# A minibinder against a GST N-terminal domain-containing protein

How do you grip a surface made largely of side chains that are comfortable in water? This site on a GST N-terminal domain-containing protein mixes arginines, glutamates and polar loops with a few aromatic rings, and burying a polar group has a cost unless the binder offers it a partner.

Target sequence: MAYTLYITNKRYSSWSMRPWVLLHALNIPFEEKLVYAEAKQRQTIFYEFSPTGLVPCLYDGEEGHAVWESLALCEYIAEKHPQVWPSDRIARAFARSAAAEMHAGFHAIRNECGMNVGLRIDIGTPSAALQKDLDRFTELFNQGIAKFGGPWLAGKEFTAADAFFAPIASRLNTYGLHLDGEAQKYMDRLWEHPAVQLWVKQGRVETQREPFHEKEALAGDRKLLEEY

Starting binder, 82 residues: MKKSDFKNEDEAKQMIFRLFYEGFFRRAVNLARQFDFTADDLADAFEDSLAYGGEFDVSLIDEEDFYELLDLYASGFFDVFN

Predicted structure:
Amino acid sequence: MAYTLYITNKRYSSWSMRPWVLLHALNIPFEEKLVYAEAKQRQTIFYEFSPTGLVPCLYDGEEGHAVWESLALCEYIAEKHPQVWPSDRIARAFARSAAAEMHAGFHAIRNECGMNVGLRIDIGTPSAALQKDLDRFTELFNQGIAKFGGPWLAGKEFTAADAFFAPIASRLNTYGLHLDGEAQKYMDRLWEHPAVQLWVKQGRVETQREPFHEKEALAGDRKLLEEY
Amino acid sequence: MKKSDFKNEDEAKQMIFRLFYEGFFRRAVNLARQFDFTADDLADAFEDSLAYGGEFDVSLIDEEDFYELLDLYASGFFDVFN
């Protein structure tokens, strides 16, 4: 009866982090299948369980079919666990919109600030494109907190919307990036969430490395501040 | 970077090499995708640049790392962690 969630490297995989944090934060039981693969073989190995060769991928019971795509996973889980989304219709629309915006966009931070829970880095002055993403996070998070009263993005309860931004809290931490006002306080609360910190702790003890990801975190004139 | 930022394909390939050298692997891969360069196209351009020169000095690049990048590009590696 339990969900099985296929994920990869906790050090790097923002897409794996989203449903993993959600299930932990909501106390929804699941079996974790953590799959490491040498970069050259990853596509072949992941296709053994994922129709797209990507993670995350969810299974419901032993006879279950694959549920792929992180947003689809959230909706699938929500059919039995409605607390995945806010109960209020307006808050739920905002939560879904915010999660979809994160799913589809923010390419500057994705490309420039690859997730790495094991590093602290001085990136210097953000590029204009990165600053535009940071400004949009500030706007989005301030709007949600102001409209729905906090402490979470769409109200009193942690939802999939918050889980979708957990990787952003991690990237802000690794690269020393800051938002303004209530948006920064929201990121601090999300960073401090026990489910997020459990992911971070487990990611920091991982021994597997992806050399190109490690090199890319320190591209150009970036400086390593800490390694955990 | 967009495809329209470049005068021709050779200029784009030289930028891809510079991005790789500096460690901006996602940017290099994304640019290659915008031009529909295959891994073989980039391998050929790299070898030509080694032999005949180019705007970027590709001899600065670790050849083994570059060919590993091309294998990762062909396999979709950079999509997993984004």

All structures and binding outcomes here are predicted, not measured. Each candidate is made from the working design, the best binder up to that point, and compared with it.

## The C-terminal loop and the start of helix 2

N82M: predicted binding holds steady. The binder's Asn82 packs against target Arg110 and makes backbone hydrogen bonds to Arg110 and Arg171. Methionine bonds to Trp15 and Arg110, again through its backbone, which may explain the tolerance. Asn82 stays.

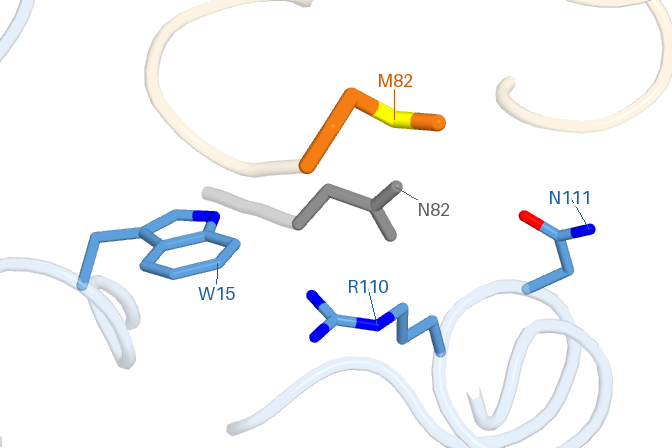
N82M beside target Trp15, Arg110 and Asn111, with the old side chain gray, the new one orange and target residues blue. Dashes in these pictures mark polar contacts in a single prediction; some don't hold up in repeat predictions, and the text doesn't count them.

The binder bearing F25M+F81W is predicted to stick far worse. Its Phe25 ordinarily lies against target Phe212, Lys215 and Glu216, and its Phe81 among Thr8, Asn9, Tyr12, Ser13, Glu210 and His213. The candidate cannot be placed reliably, and neither mutation can be blamed alone. Both are dropped.

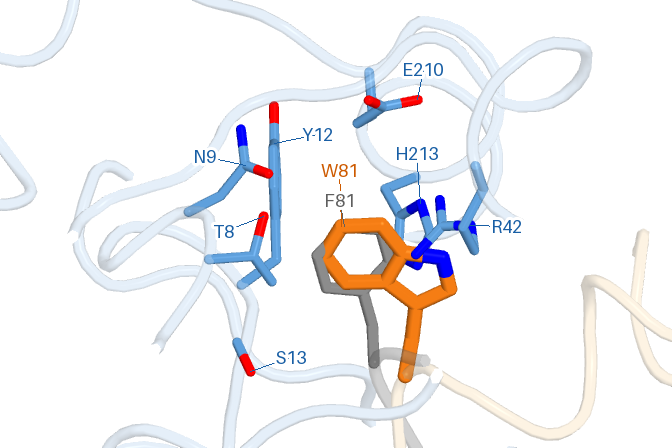
F81W among target Thr8, Asn9, Tyr12, Ser13 and His213.

After V80L+F81T, the modelled interface is plausibly as stable as before. In the binder's terminal loop, Thr81 gives up the ring's contacts and only grazes target Arg42 and His213, while residue 80 moves from Arg42 to Gln43 and Leu54. Leucine may compensate, but the pair cannot establish that. Neither is kept.

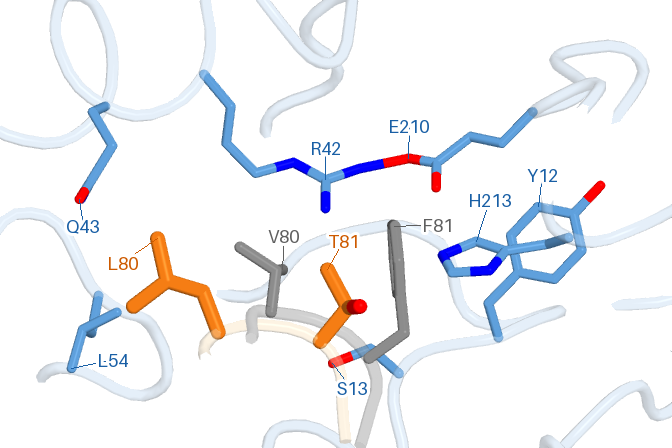
V80L+F81T near target Arg42, Gln43, Leu54 and His213.

Following D79E, the target is expected to be bound about equally well. This binder loop residue is peripheral, brushing target Trp15 before and Leu54 after. Elsewhere, a hydrogen bond to target Ala39 appears and one to Gly220 disappears. Asp79 stays.

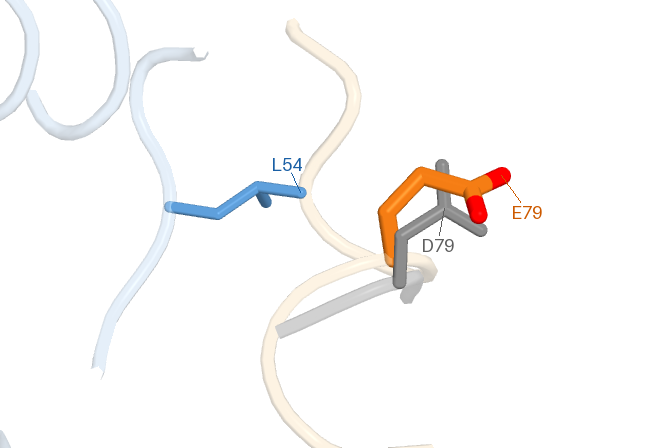
D79E beside target Leu54.

Computationally, F25R compares very unfavorably with the working design, and no dependable pose emerges. Arginine on binder helix 2 probably cannot replace the ring's packing against target Phe212, and its charge may be unwelcome near Lys215.

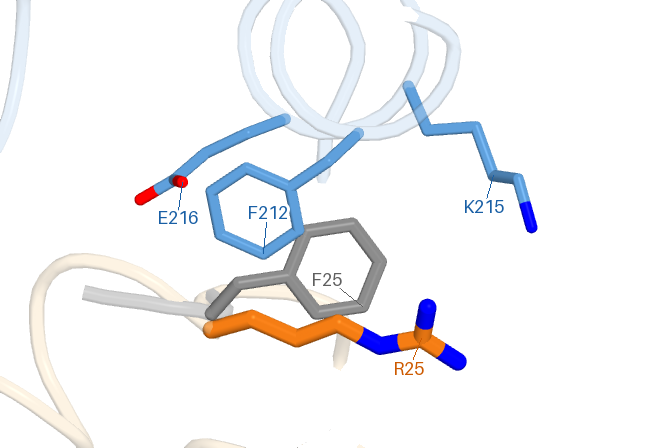
F25R with target Phe212, Lys215 and Glu216.

F25V: predicted binding deteriorates sharply, again without a reliable pose. Hydrophobicity alone seems insufficient, since short, branched valine presumably cannot span target Phe212 and the aliphatic stems of Lys215 and Glu216. The binder keeps Phe25.

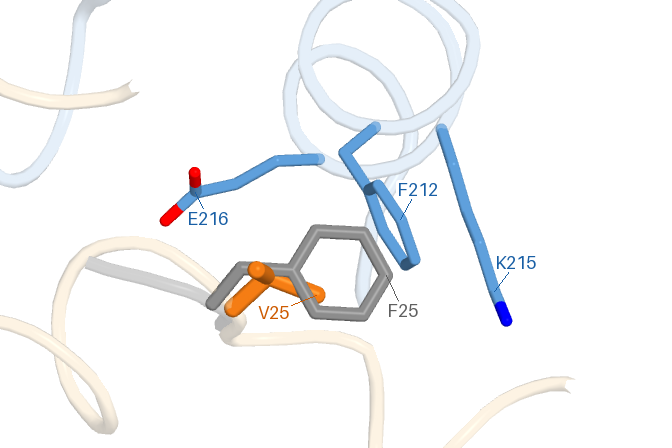
F25V with target Phe212, Lys215 and Glu216.

The binder bearing R26S is predicted to stick better. On helix 2, Arg26 makes a salt bridge with target Glu216 and a hydrogen bond to His213. Serine surrenders both but hydrogen-bonds to Glu216, retaining the backbone bond there and the packing against Asn111. Binder Phe81 also gains backbone bonds to target Ser14, although binder Arg27 loses its salt bridge to Glu112. A compact polar group may satisfy Glu216 at less cost than a long, flexible one. R26S enters the working design.

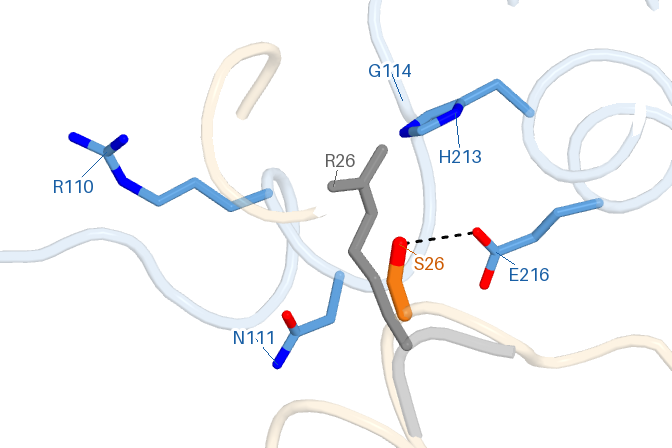
R26S near target Asn111, His213 and Glu216.

## Helix 4, helix 2 and the terminal loop

After L69V, the modelled interface is plausibly less stable. Either residue on binder helix 4 touches target Phe212, but with valine, binder Phe20 loses contact with Phe212 and binder Phe78 with His213. The shorter side chain may loosen the surrounding aromatic cluster. It is not kept.

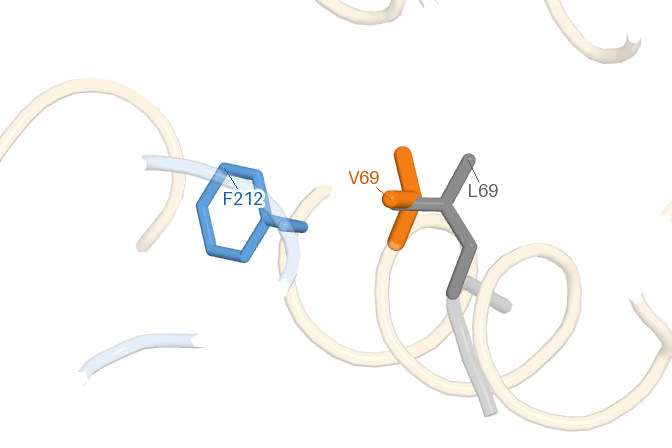
L69V beside target Phe212.

Following F77Q, predicted binding is about the same. The binder's loop residue still lies along target Arg42 and exchanges Glu210 for Gln43, suggesting that this polar patch does not require a ring. Phe77 stays.

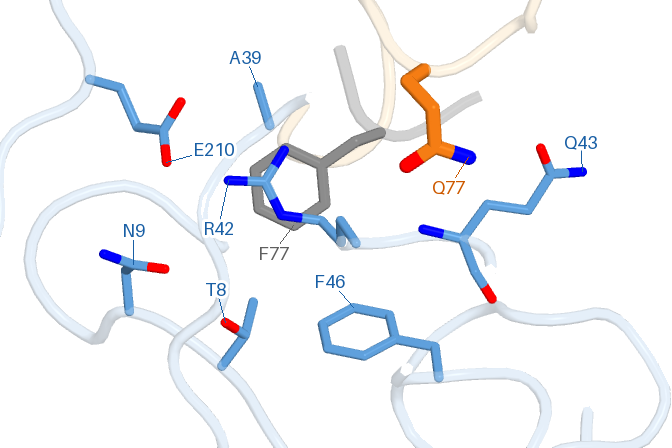
F77Q near target Arg42, Gln43 and Glu210.

Computationally, R27M compares favorably with the working design. Binder Arg27, on helix 2, now sits near the positive charge of target Arg222 without its original salt bridge. Methionine instead packs against target Asn111 and Glu112, and binder Glu22 and Phe24 regain contacts with Gly220. Trading repulsion for neutral packing is the likely benefit. R27M is carried forward.

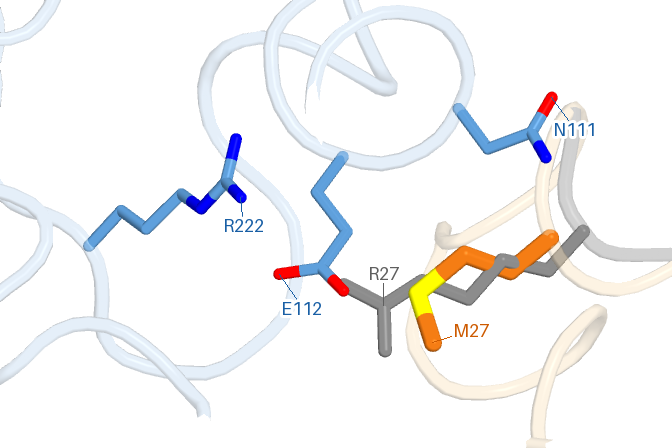
R27M with target Asn111, Glu112 and Arg222.

E22A+N82K: predicted binding deteriorates greatly. Ala22, on binder helix 1, preserves the backbone bond to target Gly220. Binder Lys82 abandons asparagine's bonds to target Ser14, Arg110 and Arg171 for Trp15, and its neighbor Phe81 loses its bonds to Ser14. A new salt bridge from binder Asp71 to target Lys40 does not offset this. The terminus looks responsible, though the mutations are not separated. Both are dropped.

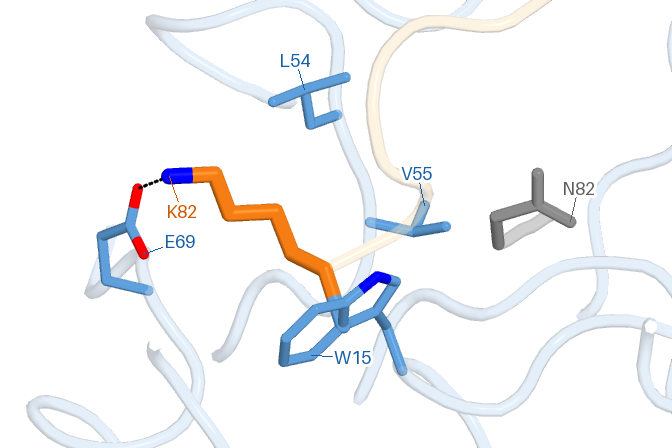
N82K near target Trp15, Leu54, Val55 and Glu69, with the old binder laid onto the new pose.

The binder bearing F77D is predicted to stick about as well as the working design. Aspartate keeps contact with target Ala39 and Arg42, loses Glu210 and His213, and adds a salt bridge to Arg42. Charge pairing perhaps repays the lost packing. Phe77 remains.

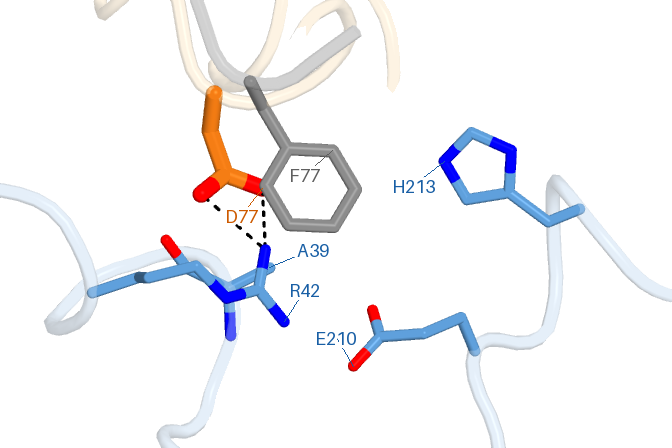
F77D with target Ala39, Arg42, Glu210 and His213.

After L69F, the modelled interface is plausibly more stable. The new ring meets target Phe212 as leucine does, while binder Phe78 also reaches Phe212 and binder Asn82 gains a hydrogen bond to Asn111. Taken with valine, this suggests that more bulk fills the space around Phe212 better. L69F joins the working design.

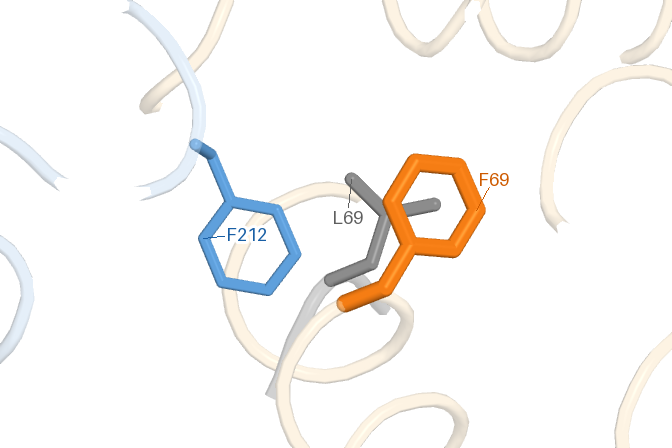
L69F beside target Phe212.

## Around target Glu216

Following S26V, the target is expected to be bound far worse. Valine packs against target Asn111 and Glu216 and keeps the backbone bond, but has no hydroxyl to offer the carboxylate. Covering that charge without a side-chain partner, which serine and arginine both supply, is probably costly despite hydrogen bonds gained nearby. The binder keeps Ser26.

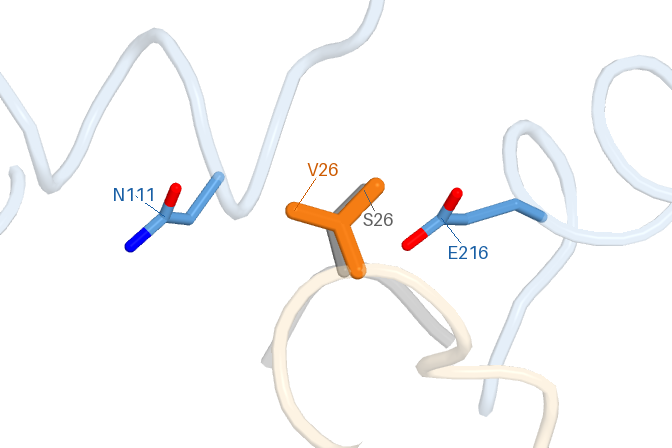
S26V with target Asn111 and Glu216.

Computationally, F25L compares unfavorably with the working design. Leucine still reaches target Phe212 and Glu216 but loses Lys215, suggesting that a broad, flat ring covers this helical surface better. Binder Phe25 stays.

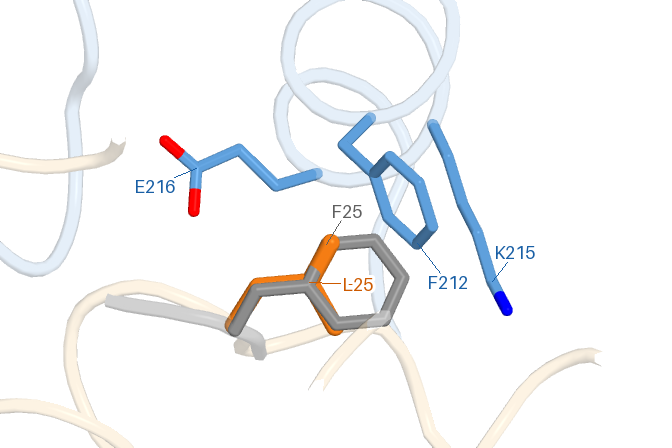
F25L with target Phe212, Lys215 and Glu216.

## The loop aromatics and the polar rim

F81I: predicted binding deteriorates. Binder Phe81 nestles among target Thr8, Asn9, Tyr12, Ser13, Ala37, Glu210 and His213, whereas isoleucine finds no lasting contact. It apparently lacks the shape for this pocket and is dropped.

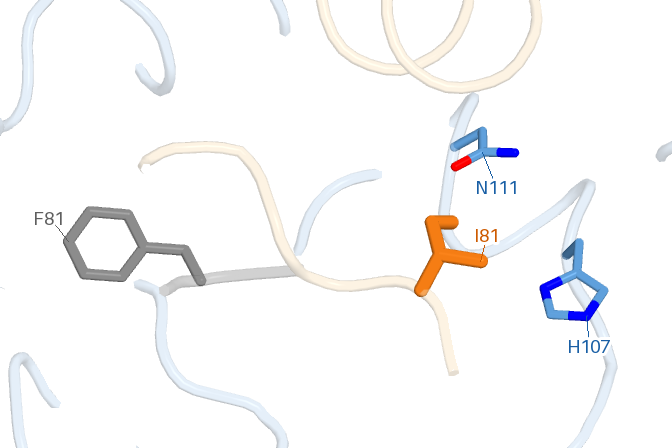
F81I near target His107 and Asn111, with the old binder laid onto the new pose.

The binder bearing N30S+D65E is predicted to stick better. On helix 2, Ser30 retains only a trace of asparagine's contact with target Asn111. On helix 4, Asp65 merely skims target Phe212, while Glu65 rests against it and forms a salt bridge with Lys215. The extra reach is an attractive explanation, but neither mutation is tested alone. Both are carried forward.

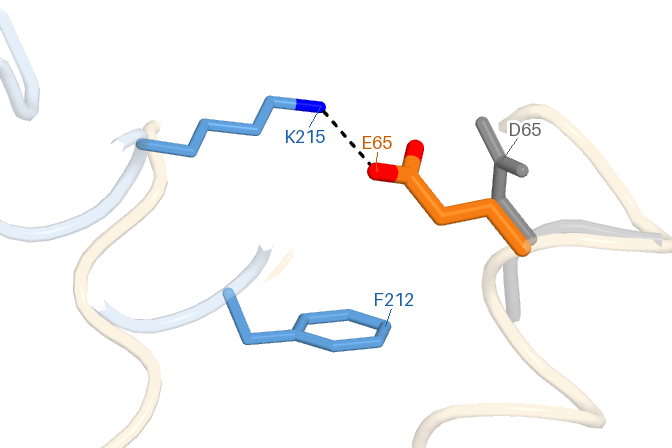
D65E with target Phe212 and Lys215.

After F77I+F81A, the modelled interface is plausibly far less stable. Binder residue 77 trades target Ala37, Ala39 and Glu210 for Arg42, and Ala81 keeps none of the ring's pocket contacts. Hydrogen bonds from binder Ser75 and Asn82 also go. Vacating the pocket probably contributes, though the two effects cannot be apportioned. Neither mutation is kept.

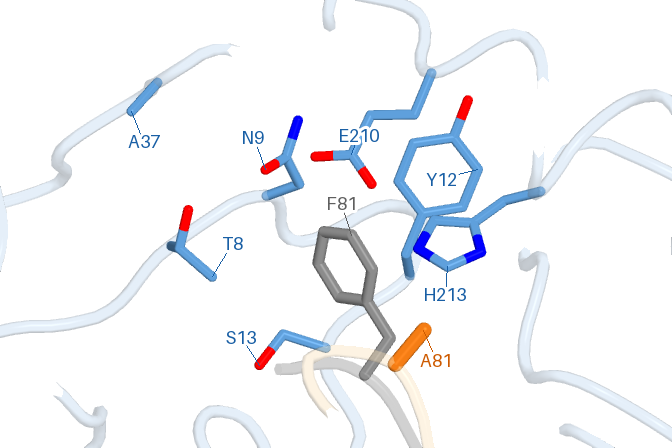
F81A among target Thr8, Asn9, Tyr12, Ser13 and His213.

## The whole interface

The best design overall carries R26S+R27M+N30S+D65E+L69F. It is predicted to bind far better than the start, with a confidently modelled interface.

Final sequence: MKKSDFKNEDEAKQMIFRLFYEGFFSMAVSLARQFDFTADDLADAFEDSLAYGGEFDVSLIDEEEFYEFLDLYASGFFDVFN

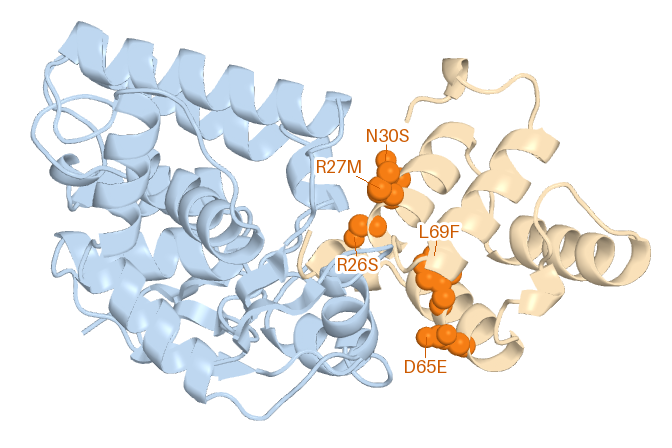
The final complex, with the target pale blue, the binder pale orange and side chains that differ from the start as orange spheres.

The predictions favor aromatic packing around target Phe212, with phenylalanine at binder positions 25 and 69. They also favor phenylalanine at 81, in the pocket by target Tyr12, although threonine is tolerated there alongside Leu80. Binder position 26 does best with a small hydrogen-bond donor for target Glu216, and 27 with a neutral side chain against Asn111 and Glu112. Glutamate at 65, reaching target Lys215, is favored together with serine at 30.

Binder positions 77 and 79 appear more forgiving, and 82 accepts methionine. The predictions argue against replacing the ring at 25, putting a branched hydrophobe at 26, leaving an unpaired positive charge at 27, shortening 69, or combining Ala22 with Lys82.